# Reshaping a nanobody interface against a DUF2188 protein

The target was a DUF2188 domain-containing protein from Natrialbaceae, and the sequence used may represent only one domain of it.

Target sequence: MPDSDDTEYEWEVMVTADVEHTPRVTADSPDDAEDEAAEYIREEYGATPENVTHETELSDGRHQVCVWAERHFYPTATEATEADALEAAKEEVQREHSVQTSDIRGTSARKIREVPA

Starting nanobody: QVQLVESGGGSVQPGESLRLSCQASGRTFSLFAMAWYRQAPGKQRELVARIGRNGIINYGDSAWGRFTISRDNTRNTVYLQMTSLNVEDTAVYYCNGLIRNRGSIKGGDRYWGRGTQVTVSS

In silico complex, binder last:
């Protein structure tokens, strides 16, 4: 039964990754800019900031800050196996959010449904 | 110990192009967010371009549309391709590297090159 070997399932995959953001914020000092940037990322993405580093003051007076934050993504994938679903989901997150493999902290999948033949 | 070594600076005429290179050593290059800054006489150092370790790019206002930053992790090198140069681009261009502190919510290790002179004139 060659076609039965290709039974596929829809998977929900949680991908946890460290993501780099470079917000530009208004603040009175580099330290205040770091606090503002961290709060912005927390509020905008529901993310957990893990490192906040002031990069530079810009000519318009704003501050560019690098914020690394842990984020959770929930892509779906249609694949025959969990292993393929994990890889597909990791690749999607890496592409969409400029995440390297070394920045992925974990993945887990759950089967949603069998895809009808 | 970390070293950032710039090259490619020099004198050019207005309208010409120049490519700067910066090679990093002493720490794993893929950890760096890399940047180019410049400082003209009597002015503050300003961001020209930044490329994060994951390739996220930010330009300063003076560079947008004319300059391109890129990196080659296999050569431990960041580049700045400058086109349509004018006399206001005359400055010392500095390579900068930033590695975030792991395990700390704030701060990172910041490194600077010695700079390379770019002169745009007759």
């Amino acid at each position: 039964m060659p076609d039965s070997d290709d039974t596929e399932y829809e998977w929900e995959v949680m991908v946890t990754a460290d993501v780099e953001h470079t917000p530009r914020v208004t603040a009175d000092s580099p330290d205040d800019a770091e606090d503002e940037a961290a709060e912005y990322i927390r509020e905008e993405y529901g993310a957990t900031p893990e490192n906040v580093t002031h990069e530079t003051e810009l000519s318009d007076g704003r501050h560019q800050v690098c914020v690394w934050a842990e984020r959770h993504f929930y892509p779906t994938a249609t694949e025959a196996t969990e292993a393929d679903a994990l890889e597909a989901a990791k690749e999607e997150v890496q592409r969409e959010h400029s995440v390297q493999t070394s920045d992925i902290r974990g993945t887990s999948a759950r089967k949603i449904r069998e895809v009808p033949a | 110990q970390v070293q950032l070594v710039e090259s490619g600076g020099g004198s050019v005429q207005p309208g010409e192009s120049l490519r700067l290179s910066c090679q990093a050593s002493g720490r794993t290059f893929s950890l760096f967010a890399m940047a180019w800054y410049r400082q003209a006489p009597g002015k503050q150092r300003e961001l020209v371009a930044r490329i994060g370790r994951n390739g996220i790019i930010n330009y300063g206002d003076s560079a947008w549309g004319r300059f391109t930053i890129s990196r080659d992790n296999t050569r431990n090198t960041v580049y700045l391709q400058m086109t349509s140069l004018n006399v206001e681009d005359t400055a010392v261009y500095y390579c900068n590297g930033l590695i975030r502190n792991r395990g700390s919510i704030k701060g990172g290790d910041r490194y600077w090159g010695r700079g390379t002179q770019v002169t745009v004139s007759s």

All structures were computational predictions, and every outcome came from scoring their interfaces rather than from measurement. Numbering is sequential along each chain, not by an antibody scheme.

The starting design lay across an acidic set of target strands. In CDR2, Arg50 formed salt bridges with target Glu20 and Glu55, while Arg53 and Asn54 reached target Gln100 and Asp103. CDR3 ran alongside a strand, with the main chain of Ile105 and Gly107 hydrogen-bonded to that of target Val52, and Lys106 paired with target Glu34 and Asp35 on a helix. Framework residues Tyr37 and Leu47 rested on target Thr56.

Each candidate was made from the current lead and compared with it. Residues belong to the nanobody unless marked as the target's.

## 1. Gly52Ala and Asn54Ser

The CDR2 mutations Gly52Ala and Asn54Ser scored far below the starting design. Gly52 had grazed target Glu20, and Asn54 had hydrogen-bonded to target Ser98, Gln100 and Asp103. No reliable pose emerged, so crowding by the new methyl group and the shorter reach of serine remained only possible explanations.

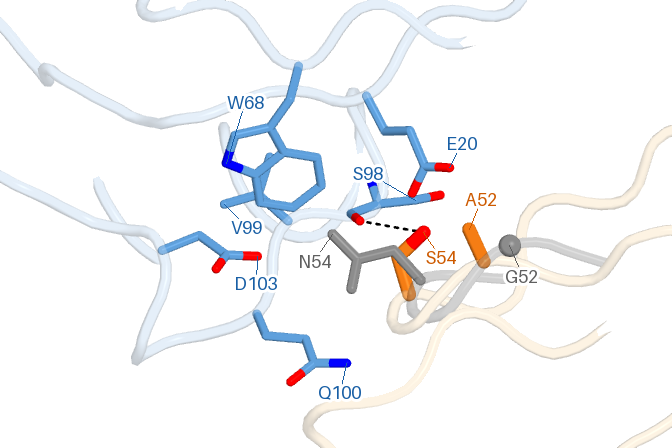
Gly52Ala and Asn54Ser near target Glu20, Ser98 and Gln100, with old side chains gray, new ones orange and target residues blue. The close-ups each come from a single predicted structure, whose polar contacts are dashed; the text follows the consensus of the predictions, so the two can differ.

## 2. Phe32Met and Arg53Tyr

Combining Phe32Met in CDR1 with Arg53Tyr in CDR2 was predicted to be beneficial, and this became the current lead. Tyrosine exchanged the salt bridge to target Asp103 for a hydrogen bond and lay against target Trp68, Gln100 and Asp103. The backbone at positions 53 and 54 now bonded to target Glu20. Neither residue at 32 made a lasting contact, which pointed toward position 53 without isolating it.

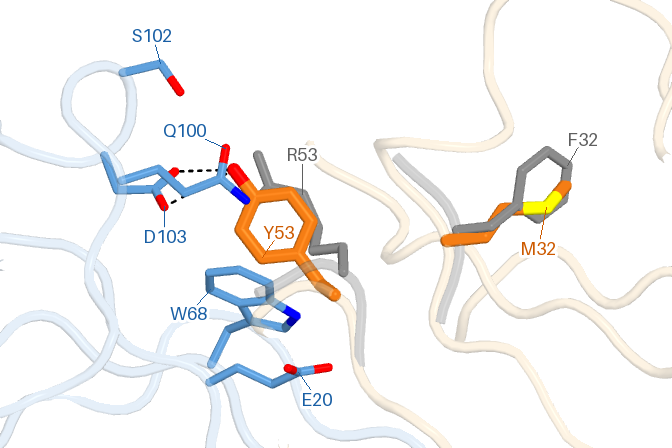
Arg53Tyr and Phe32Met, with target Glu20, Trp68, Gln100 and Asp103.

## 3. Arg50Phe

On its own, Arg50Phe in CDR2 gave a predicted loss. Arginine had bridged target Glu20 and Glu55, whereas the phenyl ring lay against target Glu44, Tyr45 and Gly46 in a different pose. The positive charge between those two carboxylates probably helped set where the nanobody docked.

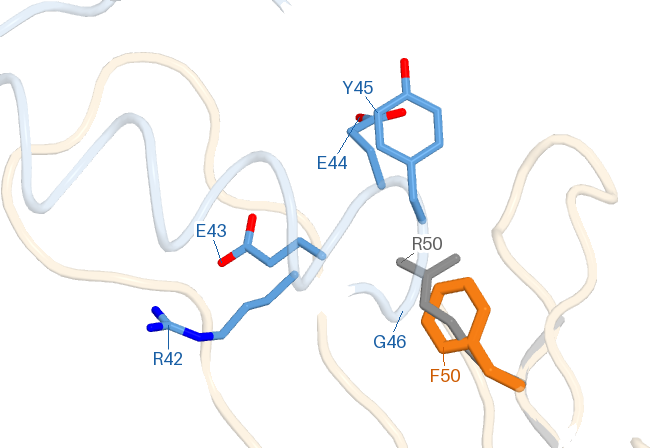
Arg50Phe near target Glu44, Tyr45 and Gly46, with the old binder superposed on the new pose.

## 4. Arg50Asn and Ser104Glu

Arg50Asn, paired with Ser104Glu in CDR3, was expected to reduce affinity sharply. The complex could not be placed with confidence. Asparagine lacks the charge and length to bridge target Glu20 and Glu55, and Glu104 brought negative charge toward an acidic surface where serine had bonded to target Asn51 through its backbone. Either could have contributed.

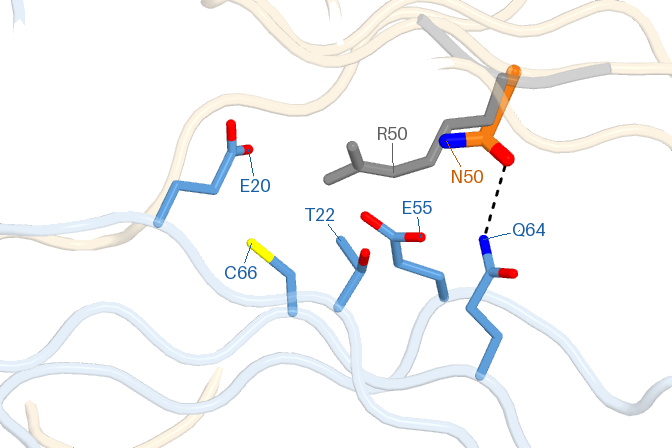
Arg50Asn with target Glu20, Thr22 and Glu55.

## 5. Ser104Arg and Ile105Leu

The neighboring CDR3 mutations Ser104Arg and Ile105Leu scored above the current lead, and both were carried forward. Arg104 retained the backbone bond to target Asn51. Leu105 stayed paired with target Val52 and touched target Pro49 as well as Glu50, while Lys106 gained a salt bridge to target Asp31. The added positive charge may have suited this acidic region, although Arg104 formed no salt bridge itself.

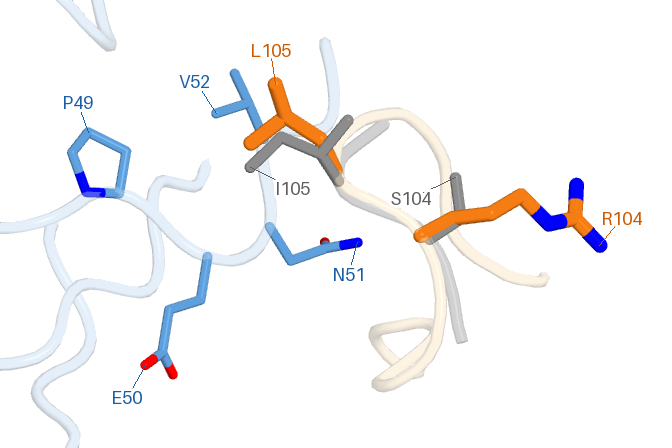
Ser104Arg and Ile105Leu beside target Pro49 through Val52.

## 6. Asn54Gly and Arg102Asp

A large predicted loss followed Asn54Gly in CDR2 and Arg102Asp in CDR3. Glycine gave up the contacts with target Glu20 and Ser98, the pose shifted, and Arg50 lost its packing against target Thr22 and Glu55. Arg102 had only brushed target Asp18, but an aspartate there might have been repelled, so the cause could have lain in either loop.

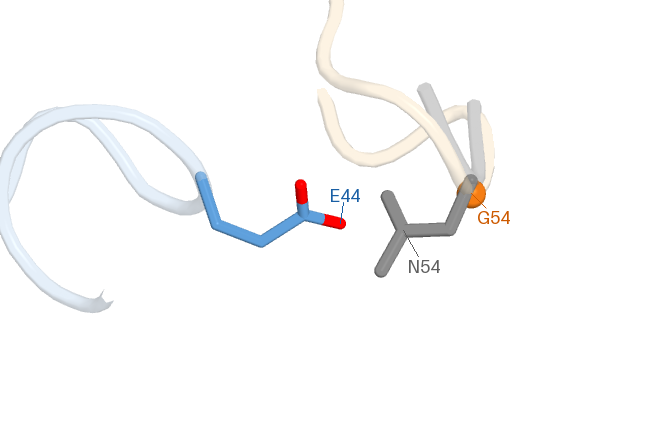
Asn54Gly and target Glu44, with the old binder superposed on the new pose.

## 7. Leu105Phe and Arg110Asn

Together, Leu105Phe and Arg110Asn in CDR3 were predicted to be deleterious. Phenylalanine preserved the strand pairing and added packing against target Val52. Asn110 still bonded to the backbone of target His54 and Glu55, but no longer lay against that glutamate, and the framework contacts rearranged. Removing a positive charge beside target Glu55 was a plausible cost, though not separable from the bulkier ring.

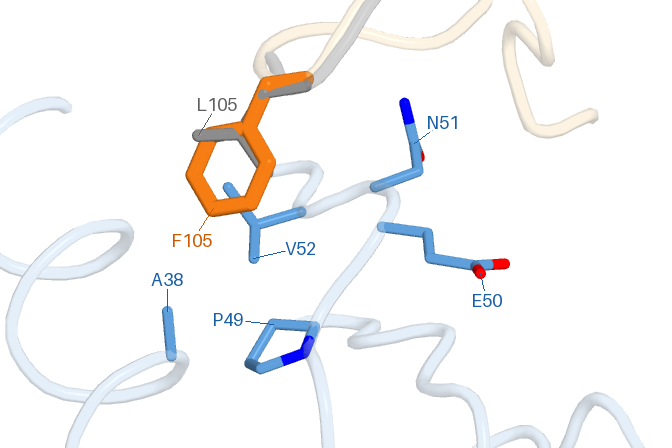
Leu105Phe with target Pro49, Glu50 and Val52.

## 8. Tyr53Arg and Arg104Ser

Restoring two starting residues with Tyr53Arg and Arg104Ser scored below the current lead. Arg53 regained its salt bridge to target Asp103, but the backbone bonds from positions 53 and 54 to target Glu20 disappeared, as did the bridge from Arg100 to target Asp18. Ser104 made the same backbone contact as arginine. The result agreed with candidates 2 and 5 without apportioning the effect.

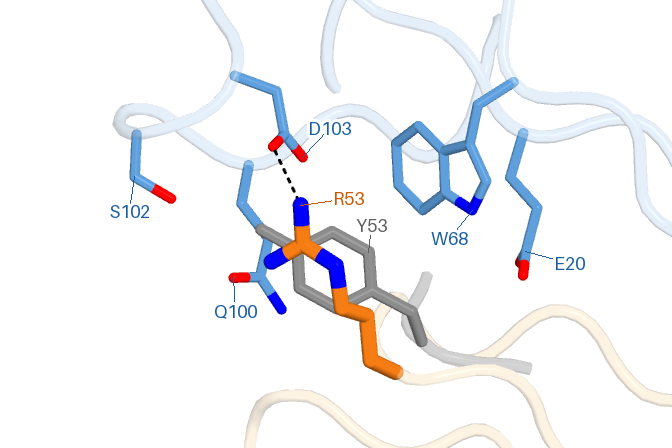
Tyr53Arg among target Glu20, Trp68, Gln100 and Asp103.

## 9. Leu105Arg and Gly107Ala

With Leu105Arg and Gly107Ala in CDR3, the nanobody was much less likely to bind, by the model. Both positions lost their main-chain pairing with target Val52. Arg105 bonded to the backbone of target Glu50 instead and gave up leucine's packing, while Ala107 hardly reached the strand. Such close pairing may have left no room for even a methyl group at 107.

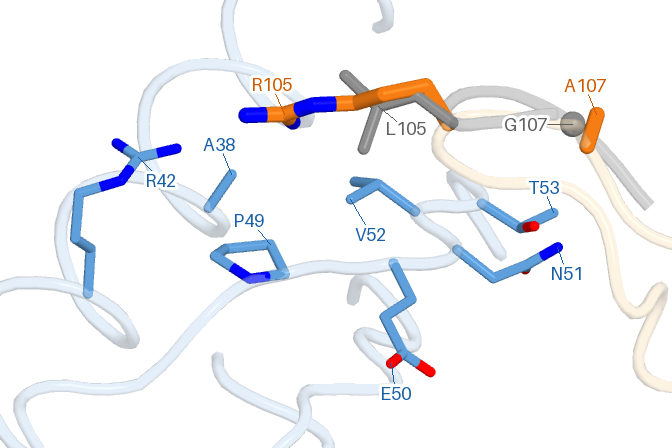
Leu105Arg and Gly107Ala along target Pro49 through Thr53.

## 10. Ile56Pro and Gly107Pro

Ile56Pro in CDR2 and Gly107Pro in CDR3 were expected to reduce affinity. Ile56 had only a glancing contact with target Ser98 to lose. Proline has no amide hydrogen to donate and restricts the backbone, which could explain why pairing with target Val52 failed at both 107 and 105. As in candidate 9, residue 105 switched to target Glu50.

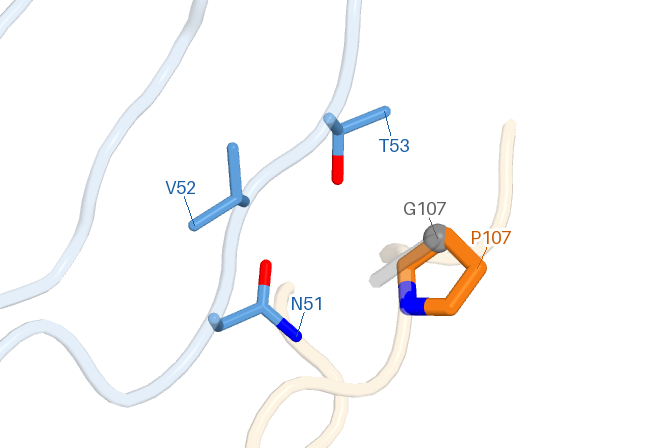
Gly107Pro beside target Asn51, Val52 and Thr53.

## 11. Asn58Glu

The single CDR2 mutation Asn58Glu gave a predicted gain and joined the current lead. Glutamate kept the hydrogen bond to target Thr22 and added a salt bridge to target Arg24 in the same loop. Although the site was mostly acidic, this corner was basic, and the longer, negatively charged side chain apparently complemented it.

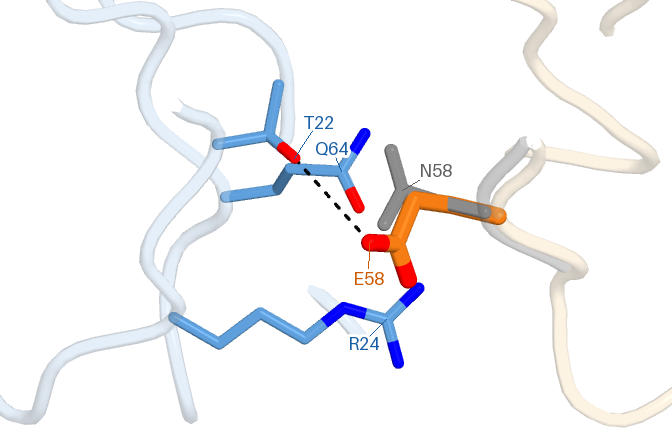
Asn58Glu with target Thr22, Arg24 and Gln64.

## 12. Tyr53Arg and Leu98Lys

Tyr53Arg, this time with Leu98Lys in CDR3, scored far below the current lead. Arg53 again paired with target Asp103 while CDR2 lost its backbone bonds to target Glu20. Leu98 had covered target Thr53, Glu55 and Cys66, of which lysine touched only the threonine. Placing a charge in that packed site without a salt bridge may have added to the cost.

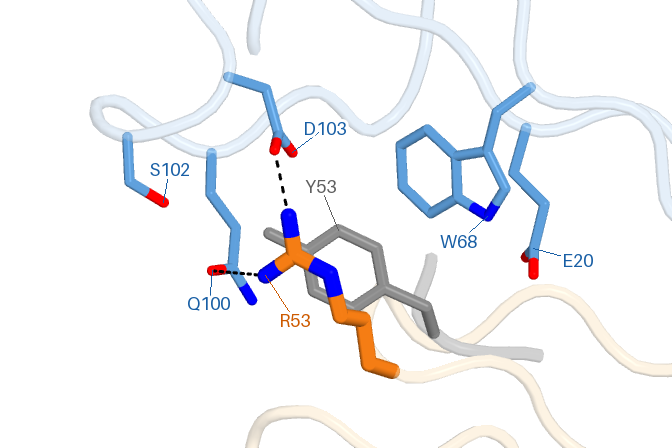
Tyr53Arg beside target Glu20, Trp68 and Asp103.

## 13. Leu98Phe and Arg100Lys

The CDR3 pair Leu98Phe and Arg100Lys was predicted to be deleterious. Phe98 kept contact with target Thr53 but lost target Glu55 and Cys66. Lys100 still lay against target Asn51 and Trp68, yet lacked the salt bridges to target Asp18 and Asp103. Its compact ammonium group probably could not span partners as arginine's broad guanidinium had.

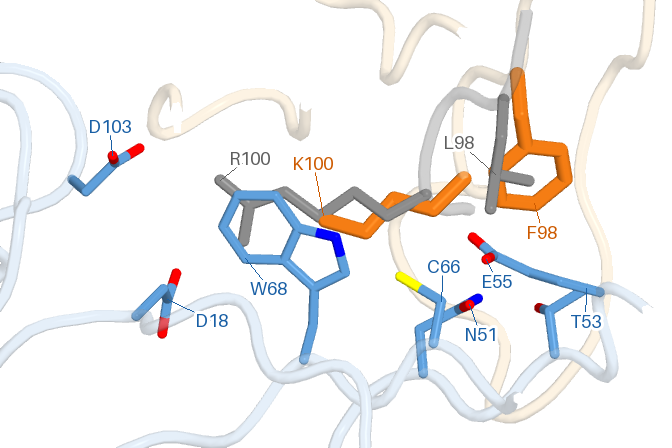
Leu98Phe and Arg100Lys with target Asp18, Thr53, Trp68 and Asp103.

## 14. Gly52Phe and Asn54Asp

Gly52Phe and Asn54Asp in CDR2 produced a large predicted loss. With no dependable pose, the explanation had to come from the earlier contacts, in which both positions lay beside target Glu20. A phenyl ring could have crowded that glutamate, and an aspartate could have repelled it.

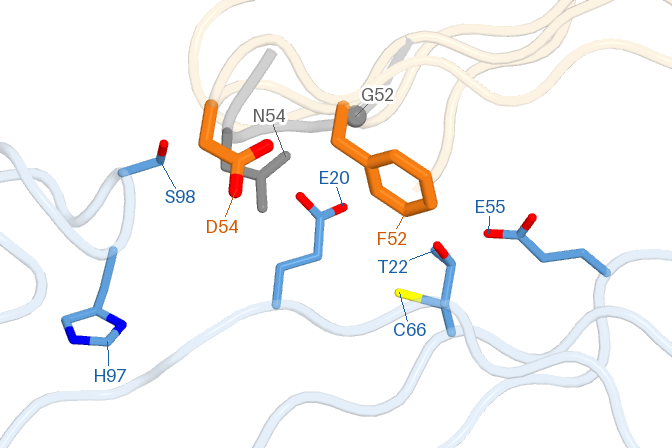
Gly52Phe and Asn54Asp superposed on the earlier pose, near target Glu20, Thr22 and Ser98.

## 15. Arg100Tyr

Arg100Tyr alone made the nanobody less likely to bind, by the model. The ring settled against target Thr53, Cys66 and Trp68 and hydrogen-bonded to target Glu55, but the salt bridges to target Asp18 and Asp103 were gone. Taken with candidate 13, this suggested that those ion pairs were worth more than aromatic packing at this CDR3 position.

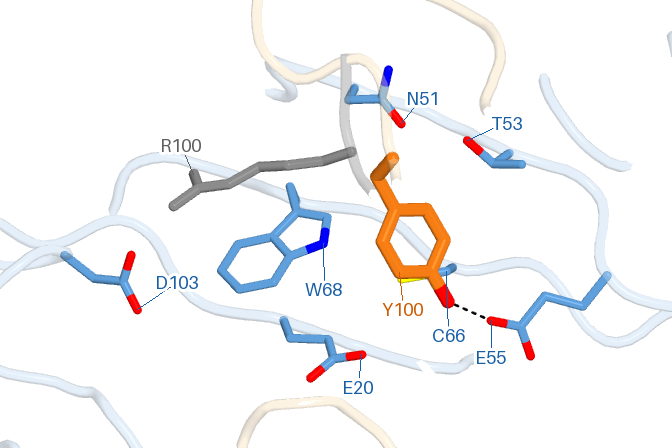
Arg100Tyr among target Thr53, Glu55, Cys66 and Trp68.

## 16. Tyr53Ile

Tyr53Ile in CDR2 was predicted to be neutral. Isoleucine stayed against target Trp68 and bonded to target Gln100 through its backbone, while Asn54 left target Glu20 and engaged target Gln100 and Asp103. Tyrosine's ring and hydroxyl therefore seemed dispensable, perhaps because its neighbor took over the polar contacts. The current lead kept Tyr53.

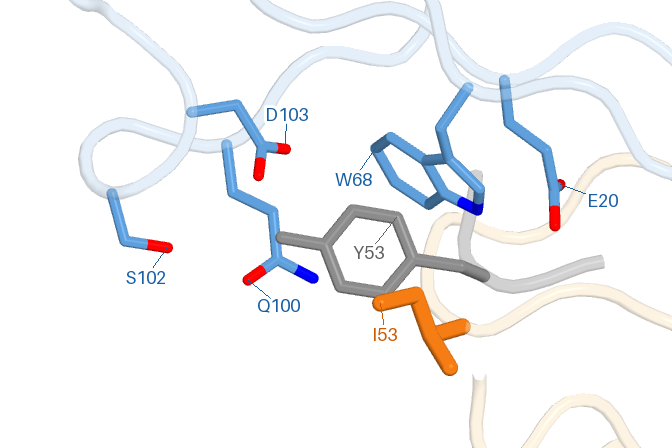
Tyr53Ile with target Trp68, Gln100 and Asp103.

## 17. Leu105Ile

The CDR3 reversion Leu105Ile scored about level with the current lead and was not adopted. Isoleucine preserved the packing against target Pro49 and Glu50 and the main-chain pairing with target Val52, though not the bond to target Asn51. This hinted that Arg104 had mattered more in candidate 5, although the background had since changed.

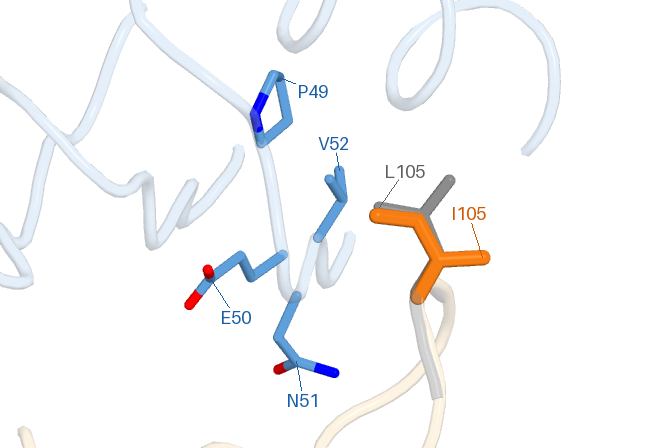
Leu105Ile beside target Pro49 through Val52.

## 18. Tyr53Met and Arg110Ser

Tyr53Met combined with Arg110Ser was expected to reduce affinity substantially. Methionine remained on target Trp68 but lost the hydrogen bonds to target Glu20 and Asp103. In CDR3, serine scarcely reached target Glu55 and made none of the bonds to the backbone of target His54 and Glu55 that arginine, and even asparagine, had supplied.

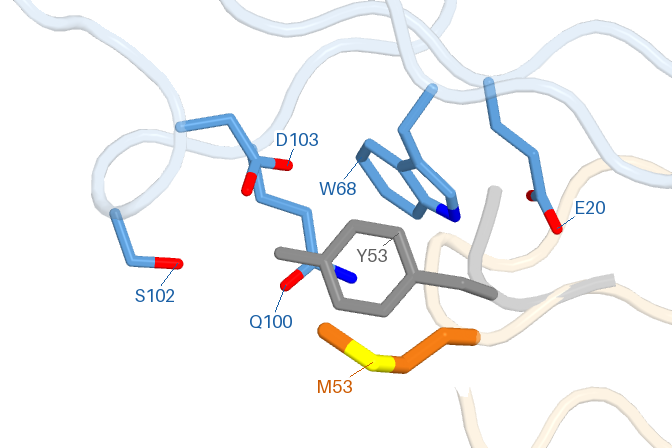
Tyr53Met near target Glu20, Trp68 and Gln100.

## 19. Tyr53Met and Leu98His

Pairing Tyr53Met with Leu98His was predicted to be neutral, leaving the current lead unchanged. Met53 again rested on target Trp68. Unlike lysine or phenylalanine, His98 preserved leucine's packing against target Thr53, Glu55 and Cys66, and it added a hydrogen bond to the glutamate. The tolerance of Met53 here implicated Arg110Ser in candidate 18, unless histidine had masked a cost.

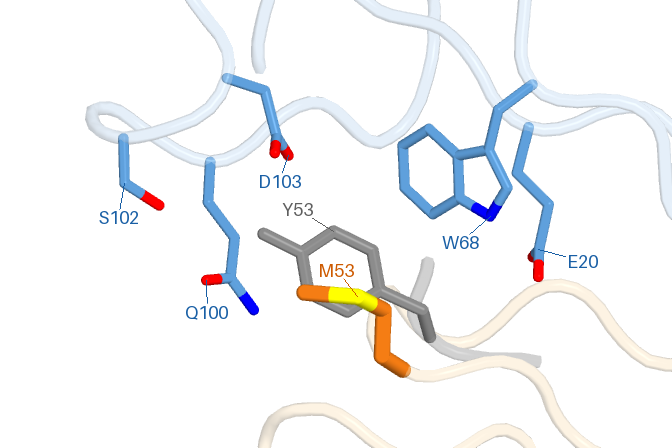
Tyr53Met with target Trp68, Gln100 and Asp103.

## What this target wants from a binder

The best design was candidate 11, which carried Phe32Met, Arg53Tyr, Asn58Glu, Ser104Arg and Ile105Leu. It scored far above the start, with a confidently predicted interface.

Final nanobody: QVQLVESGGGSVQPGESLRLSCQASGRTFSLMAMAWYRQAPGKQRELVARIGYNGIIEYGDSAWGRFTISRDNTRNTVYLQMTSLNVEDTAVYYCNGLIRNRGRLKGGDRYWGRGTQVTVSS

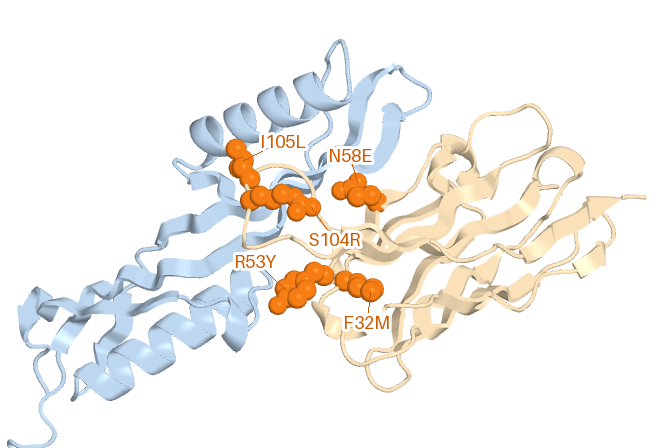
The final complex, with the target pale blue, the binder pale orange and side chains that differ from the start as orange spheres.

The predictions favored charges matched to their local partners: Arg50 between target Glu20 and Glu55, Arg100 between target Asp18 and Asp103, and Glu58 facing target Arg24. They also supported Arg110 along target His54 and Glu55 and, more tentatively, Arg104, though neither was tested alone.

Along the target strand, they favored main-chain pairing with target Val52, with glycine at 107 and leucine or isoleucine at 105. Position 53 suited an uncharged side chain lying on target Trp68, whether tyrosine, isoleucine or apparently methionine. Position 98 suited leucine, or possibly histidine, covering target Thr53, Glu55 and Cys66.

The predictions argued against replacing Arg50 or Arg100, shortening Arg110, substituting Gly107 or altering Gly52 and Asn54, although for all but the first two positions the evidence came only from paired mutations. Nor did they favor adding positive charge indiscriminately: despite the acidic surface, candidates that introduced Arg53, Lys98 or Arg105 all scored lower, and each had lost packing and backbone hydrogen bonds.